# Substitution series in a nanobody against a response regulatory domain

The target was a response regulatory domain-containing protein from Pseudomonadota.

Target sequence: MRVLIVEDEFLIAKLLEDVVENGGHEAIGPVSTVEQALAYAPRTDIALVDLNLSDGNSGQLLARRLIDRFGIDVIFVTGDPTSVQQGFDGALAVVNKPFRDEEITGALTLALDKRSRSVARRVAP

Starting nanobody, numbered sequentially along the chain: QLQLVESGGGLVQAGGSMRLSCAASRNDEDALLGWHRQAPGKQRELVAKILESMTLLADSVKGRFTISRDNTKNTVYLQMNSLKVEDTAVYYCAALLSMEMDLYWGQGTQVTVSS

Folding the sequences together gives this model.
């Protein structure tokens, strides 16, 4: 899958790139702003989105647009999950920082399984 | 100028354990630290990375290797358990610093796993 990374902390973004690629996916970005992320949306299958971007608490706004406008699955990766702790409609998962790589790749596997089941239904015997 | 010095390598029997250490010459609080390895005739490959308490392990070593760090000693560790002959390689410590975006490598330490 093509995985967009939206993270403004350079070293965390580099680690997320490594985790995504080690899981067999293609990392896109990383980018640090809503505008940069939206420019990549047409080429994105799924997004890893930090809630606390450098331009404020814009991660929720970005996630809403990615889900509703582009049909992109969103996984939040954040050190402050308070605003989405009770759920975020249409988001696939929330991963807390500090994370283990298995939490990221596990969430990506859920996204793959969702897409595979959707394709299998359309080709059903 | 960052210097990385690996230690703890050597010869070990298959099924055994070994701990590698990498000492950094200065503050590593804003560093992505890790271990790579290169077997003869193969490309250098990622083994593990750590940033603060966030970790990554290559699939080939999951369940057998653990990465950790001691900030008070500026040292990163690779604990290797259930070693296989396939783990035989030169192991390199690496660091990526945020301020300069520079990638630093140690000199490497040989790990040899005998059957």
């Amino acid at each position: 899958m093509r995985v967009l990374i939206v993270e403004d902390e350079f070293l965390i973004a580099k680690l997320l790139e490594d985790v995504v690629e080690n899981g067999g996916h293609e990392a896109i970005g990383p980018v640090s702003t809503v505008e940069q992320a939206l420019a990549y949306a047409p080429r994105t299958d799924i997004a890893l989105v930090d809630l606390n971007l450098s331009d404020g608490n814009s991660g929720q706004l970005l996630a809403r647009r990615l889900i509703d406008r582009f049909g992109i699955d969103v996984i939040f990766v954040t050190g402050d999950p308070t605003s989405v702790q009770q759920g975020f409609d249409g988001a696939l998962a929330v991963v807390n920082k500090p994370f283990r790589d298995e939490e990221i790749t596990g969430a990506l596997t859920l996204a793959l399984d969702k897409r595979s089941r959707s394709v299998a239904r359309r080709v059903a015997p | 100028q960052l210097q990385l010095v690996e230690s703890g390598g050597g010869l070990v029997q298959a099924g055994g354990s070994m701990r590698l250490s990498c000492a950094a010459s200065r503050n590593d609080e804003d560093a992505l630290l890790g271990w790579h390895r290169q077997a003869p005739g193969k490309q250098r490959e990622l083994v593990a990375k750590i940033l603060e308490s966030m970790t990554l392990l290559a699939d080939s070593v999951k369940g057998r290797f653990t990465i950790s760090r001691d900030n008070t000693k500026n040292t990163v560790y690779l604990q290797m358990n259930s070693l296989k002959v396939e783990d035989t390689a030169v192991y390199y410590c690496a660091a990526l610093l945020s301020m300069e975006m520079d990638l630093y490598w140690g000199q490497g330490t040989q790990v040899t796993v005998s059957s």

Every structure and binding outcome described here was predicted by computation, and none was measured.

1. Leu57Tyr changed a binder CDR2 residue that made a backbone hydrogen bond to target Asp101. The variant was predicted to outperform the starting design and became the running best. Tyr57 kept that bond and added a backbone hydrogen bond to target Asn22, which may have seated the loop more firmly.

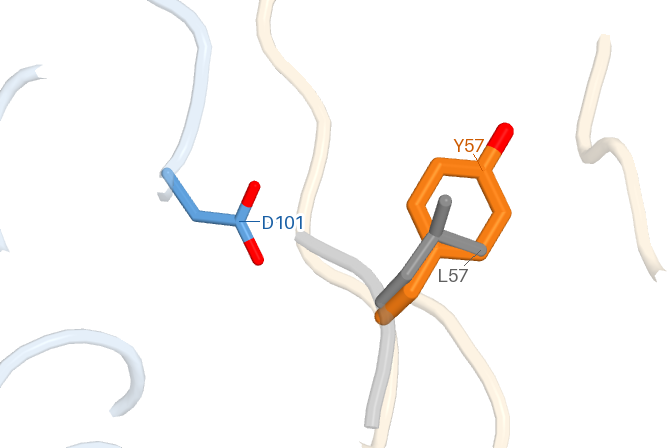
Leu57Tyr beside target Asp101, with the old side chain in gray, the new one in orange and the target in blue. Only one of the repeated predictions is pictured each time, with dashes for its possible hydrogen bonds; the text goes by what most predictions agree on, which may be fewer bonds.

2. Met54Ile, Thr55Tyr and Ser98Met were made together. In CDR2, Met54 had packed against target Ile12, Pro98 and Phe99, and Thr55 had paired its backbone with that of target Asp101. In CDR3, Ser98 had touched target Leu11. The predicted hold on the target was far looser, and the set was dropped. No reliable bound arrangement emerged, and this variant alone could not apportion the blame.

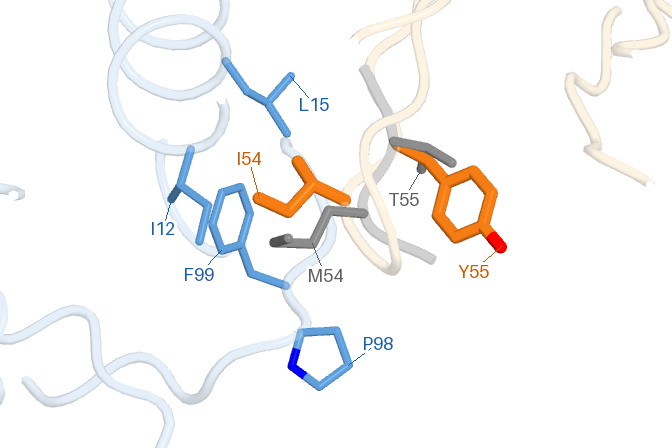
Met54Ile and Thr55Tyr, overlaid on the earlier design's pose, with target Ile12, Leu15, Pro98 and Phe99.

3. Leu103Asp replaced a CDR3 residue with no stable target contact. It appeared to improve modelled binding and was carried forward. Asp103 also stayed clear of the target, but binder Met99 took over from binder Met101 against target Phe10. This suggested an indirect effect through the shape of the loop.

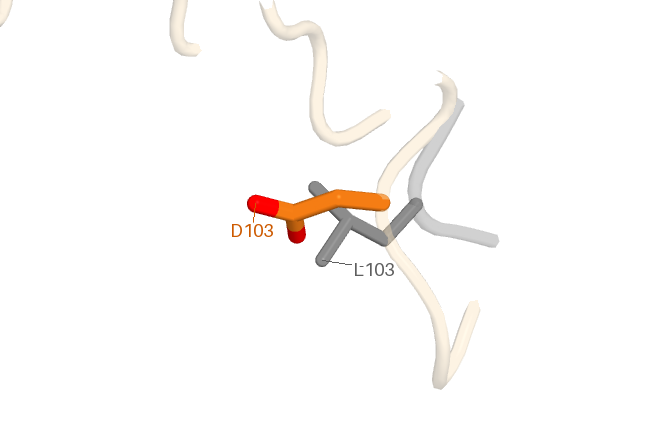
Leu103Asp, with no target residue near enough to be drawn.

4. Met54Ile was tried alone, replacing the side chain that lay against target Ile12, Pro98 and Phe99. The computed verdict was a severely impaired binder, and the running best stood. Ile54 retained target Pro98 and Phe99 but touched Leu15 instead of Ile12. The shorter, branched side chain probably could not reach where flexible methionine did.

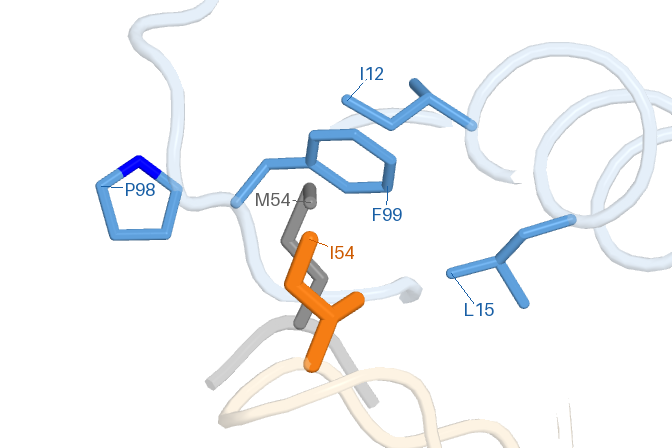
Met54Ile among target Ile12, Leu15, Pro98 and Phe99.

5. Leu56Tyr enlarged a CDR2 residue nestled among target Leu15, Asp18, Val19, Asn22 and Asp101. The complex was expected to form far less readily, so leucine stayed. Tyr56 hydrogen-bonded to target Asn22 but left Leu15 and Asp18. Binder Leu46 picked up target Asp18, while binder Tyr57 lost its bond to Asn22 and binder Met99 left target Phe10. The ring seemed too bulky to sit in leucine's place.

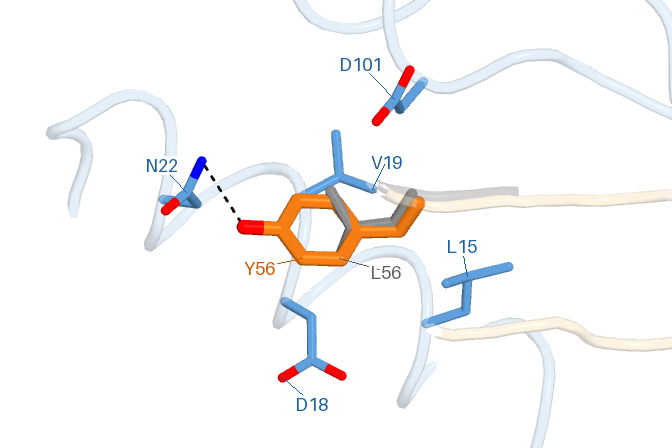
Leu56Tyr with target Leu15, Asp18, Val19, Asn22 and Asp101.

6. Asp30Leu altered a CDR1 residue that only grazed target Leu11. It left predicted affinity about unchanged and was not kept. Leu30 did settle against target Leu11, but this hydrophobic contact was perhaps too peripheral to matter.

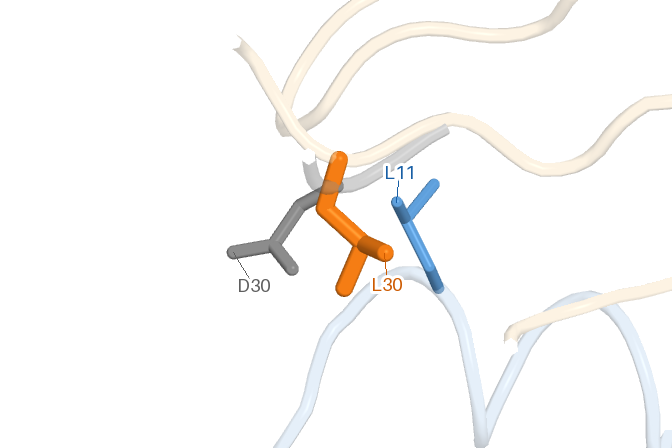
Asp30Leu next to target Leu11.

7. Leu56Arg put a positive charge where leucine had contacted target Leu15, Asp18, Val19, Asn22 and Asp101. The running best was predicted to remain by far the better binder. The variant could not be placed on the target with confidence. Despite the nearby aspartates, a long charged side chain probably fitted poorly against nonpolar target Leu15 and Val19.

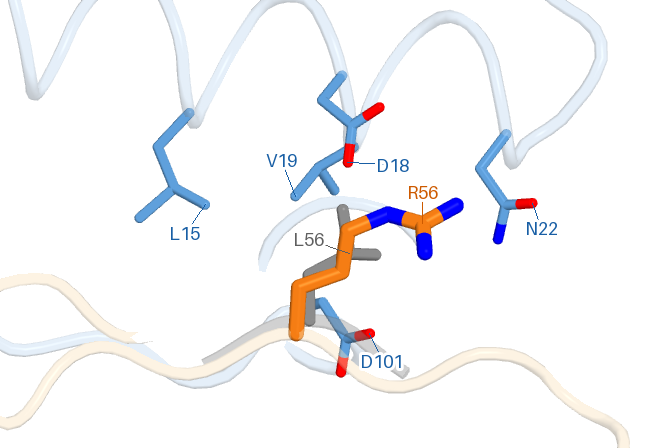
Leu56Arg with target Leu15, Asp18, Val19, Asn22 and Asp101.

8. Met54Val shortened the side chain spanning target Ile12, Pro98 and Phe99. The modelled hold became much looser, and methionine was retained. Like isoleucine, Val54 exchanged target Ile12 for Leu15, and binder Thr55 also lost its backbone bond to target Asp101. A poor fit here seemed to disturb the adjoining backbone.

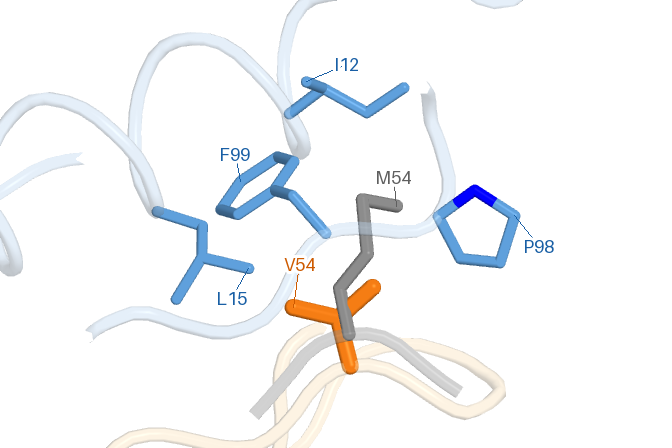
Met54Val among target Ile12, Leu15, Pro98 and Phe99.

9. Ala58Glu changed a CDR2 residue in faint contact with target Asn22. It appeared to have little effect on predicted binding and was not adopted. Glu58 likewise only brushed Asn22, so its added length and charge probably faced solvent.

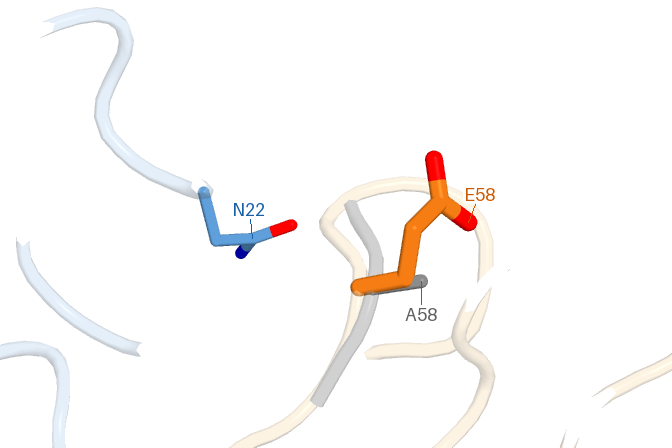
Ala58Glu near target Asn22.

10. Met54Leu placed a hydrophobic residue of similar size where methionine met target Ile12, Pro98 and Phe99. The predicted verdict was a greatly impaired binder, and the running best was unchanged. Leu54 touched only target Leu15 and Pro98, and binder Thr55 and Tyr57 both lost their backbone bonds to target Asp101. All three branched replacements had missed Ile12, suggesting that reach and shape mattered beyond hydrophobicity.

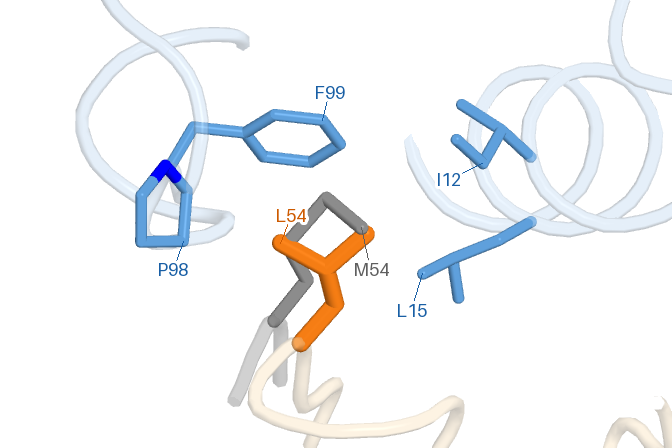
Met54Leu among target Ile12, Leu15, Pro98 and Phe99.

11. Asp30Phe, Leu32Asp and Lys49Met were combined. In CDR1, Asp30 had skimmed target Leu11, and Leu32 had rested on target Lys14 and Leu15. In CDR2, Lys49 had formed a salt bridge with target Asp18. The complex was predicted to form much less readily, and none was kept. No dependable binding geometry was found. Losing a hydrophobic contact and a charge pair was a plausible cause, though the effects were not separated.

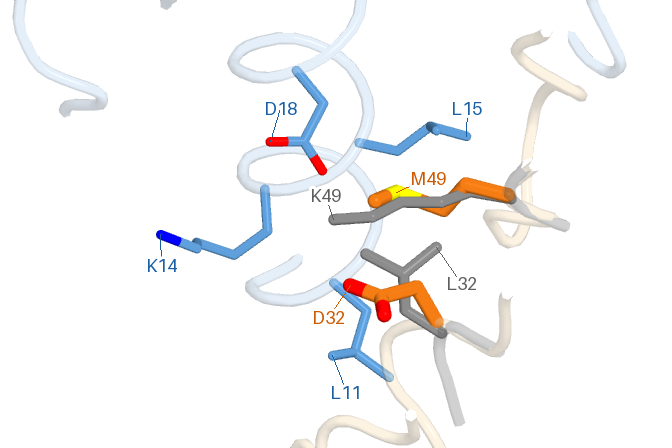
Leu32Asp and Lys49Met, overlaid on the earlier design's pose, with target Leu11, Lys14, Leu15 and Asp18.

12. Asp28Ile, Ser53Asp and Asp102Pro were combined. Ser53 in CDR2 had lightly touched target Pro98 and Phe99, while Asp28 in CDR1 and Asp102 in CDR3 had no lasting target contact. The set raised predicted affinity, and this variant became the running best. Asp53 packed against target Pro98, the other two remained away from the target, and binder Ser98 lost its packing on target Leu11. Closer CDR2 contact or altered loop shapes might have helped, but no single substitution could be credited.

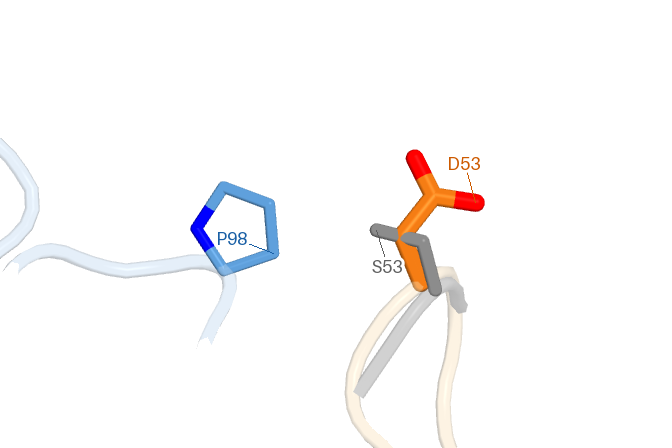
Ser53Asp beside target Pro98.

13. Leu56Tyr was repeated on the new running best, where leucine still contacted target Leu15, Asp18, Val19, Asn22 and Asp101. The running best was expected to remain the better binder and was retained. Tyr56 again lost target Leu15 and Asp18, and binder Tyr57 lost its bond to Asn22. New contacts from binder Leu32 to target Leu11 and binder Leu46 to target Asp18 apparently did not make up for the ring's poor fit.

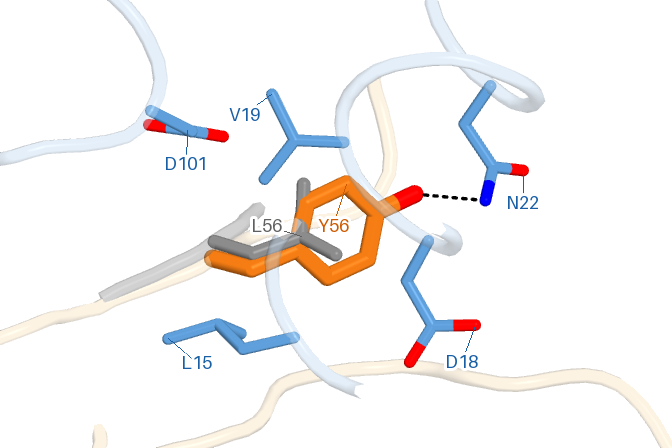
Leu56Tyr with target Leu15, Asp18, Val19, Asn22 and Asp101.

14. Lys49Tyr replaced the lysine that lay against target Asp18 and paired with its charge. It sharply lowered predicted affinity and was discarded. Tyr49 made only glancing contact with target Leu15 and Asp18, and binder Leu32 came away from Leu15. The missing salt bridge was the likeliest cause, perhaps compounded by the ring's bulk.

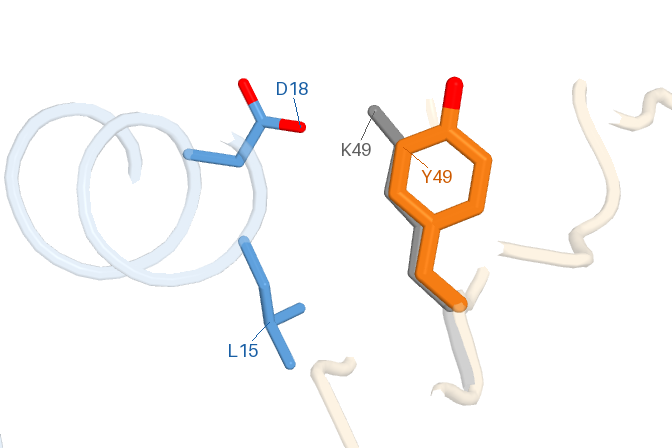
Lys49Tyr near target Leu15 and Asp18.

15. Leu56Asp introduced a short acidic side chain where leucine had met target Leu15, Asp18, Val19, Asn22 and Asp101. It appeared to impair modelled binding severely and was dropped. The prediction gave no trustworthy placement. Aspartate probably gave up hydrophobic packing while repelling the two target aspartates.

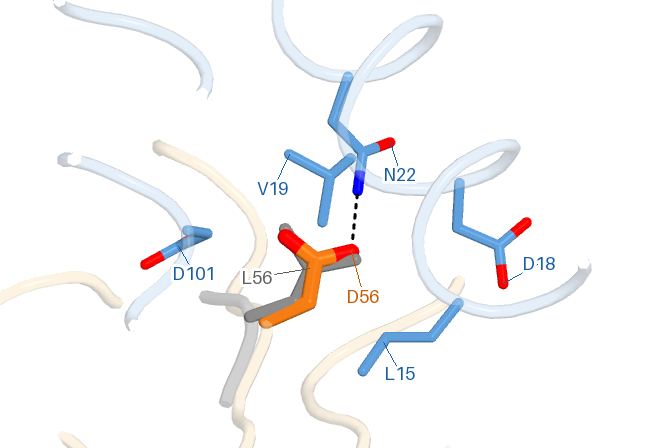
Leu56Asp with target Leu15, Asp18, Val19, Asn22 and Asp101.

16. Leu96Lys changed a CDR3 residue resting on target Phe10, Leu11 and Lys14. The computed verdict was a roughly equivalent binder, so leucine stayed. Lys96 lost target Lys14 but kept Phe10 and Leu11, possibly because its hydrocarbon stem stood in for leucine.

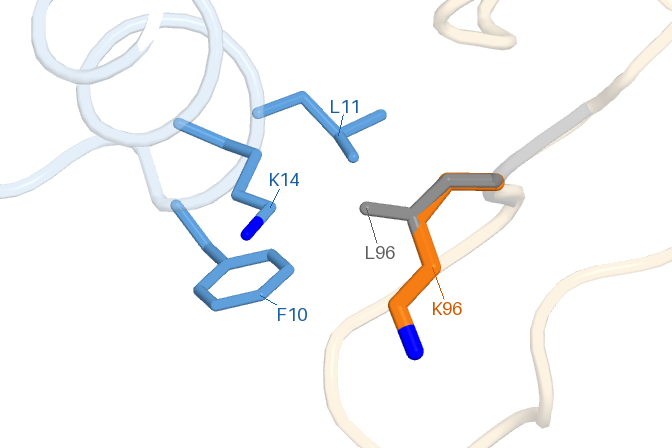
Leu96Lys with target Phe10, Leu11 and Lys14.

17. Leu56Pro put a cyclic residue in place of the leucine touching target Leu15, Asp18, Val19, Asn22 and Asp101. The complex was expected to form far less readily, and the variant was set aside. Pro56 lost target Asp18 and Asn22, and the backbone bonds from binder Thr55 to Asp101 and binder Tyr57 to Asn22 disappeared. Binder Leu32 shifted from target Leu15 to Leu11, while binder Lys49 gained Leu15. Proline probably both underfilled the site and distorted the backbone.

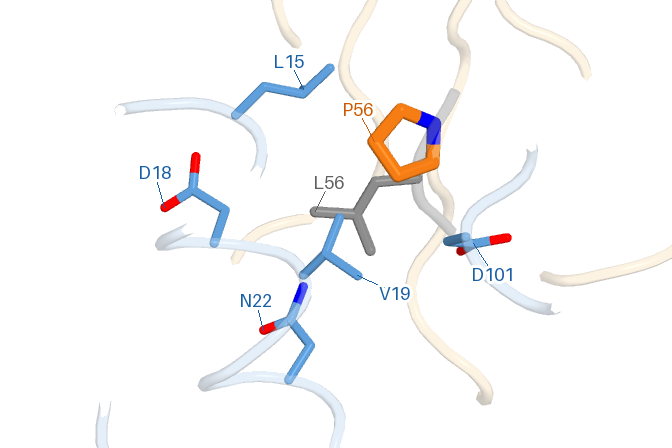
Leu56Pro with target Leu15, Asp18, Val19, Asn22 and Asp101.

18. Ser98Arg enlarged a CDR3 residue that by then only brushed target Phe10 and Leu11. It kept predicted affinity about the same and was not carried forward. Arg98 merely grazed Phe10, apparently finding no partner for its charge.

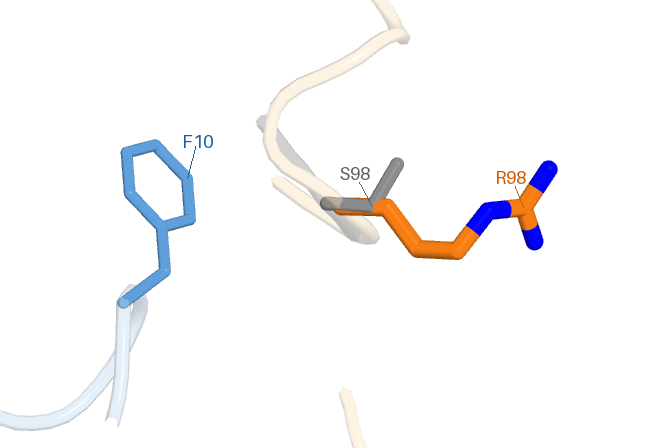
Ser98Arg near target Phe10.

The best design overall was variant 12, which carried Asp28Ile, Ser53Asp, Leu57Tyr, Asp102Pro and Leu103Asp. It was predicted to bind far better than the starting design, with a confidently modelled interface.

Final sequence: QLQLVESGGGLVQAGGSMRLSCAASRNIEDALLGWHRQAPGKQRELVAKILEDMTLYADSVKGRFTISRDNTKNTVYLQMNSLKVEDTAVYYCAALLSMEMPDYWGQGTQVTVSS

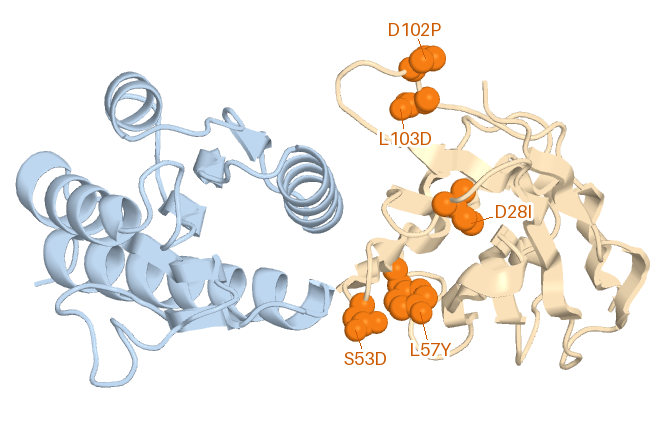
The whole final complex, with the target in pale blue, the binder in pale orange and the side chains that differ from the start as orange spheres.

Against this target, the predictions favored an interface carried mainly by CDR2. Binder position 54 called for long, unbranched methionine, reaching target Ile12 as well as Pro98 and Phe99. Position 56 called for leucine, fitted against the helical target residues Leu15, Asp18, Val19 and Asn22. Position 49 favored lysine, paired with target Asp18. Around these, backbone hydrogen bonds joined binder Thr55 to target Phe99 and Asp101, and binder Tyr57, preferred over leucine, to target Asn22 and Asp101.

Binder Leu32, Leu51, Leu96 and Met99 covered the largely hydrophobic target stretch from Phe10 to Leu15, and framework Lys62 formed a salt bridge with target Asp101. Of these, only Leu96 was varied alone, and it tolerated lysine. The predictions also favored aspartate at binder position 103 and, as a group, Ile28, Asp53 and Pro102, while single substitutions at positions 30, 58 and 98 made little difference. They argued against branched residues at 54, against aromatic, charged or proline residues at 56, and against giving up the Lys49 salt bridge or the CDR2 backbone hydrogen bonds.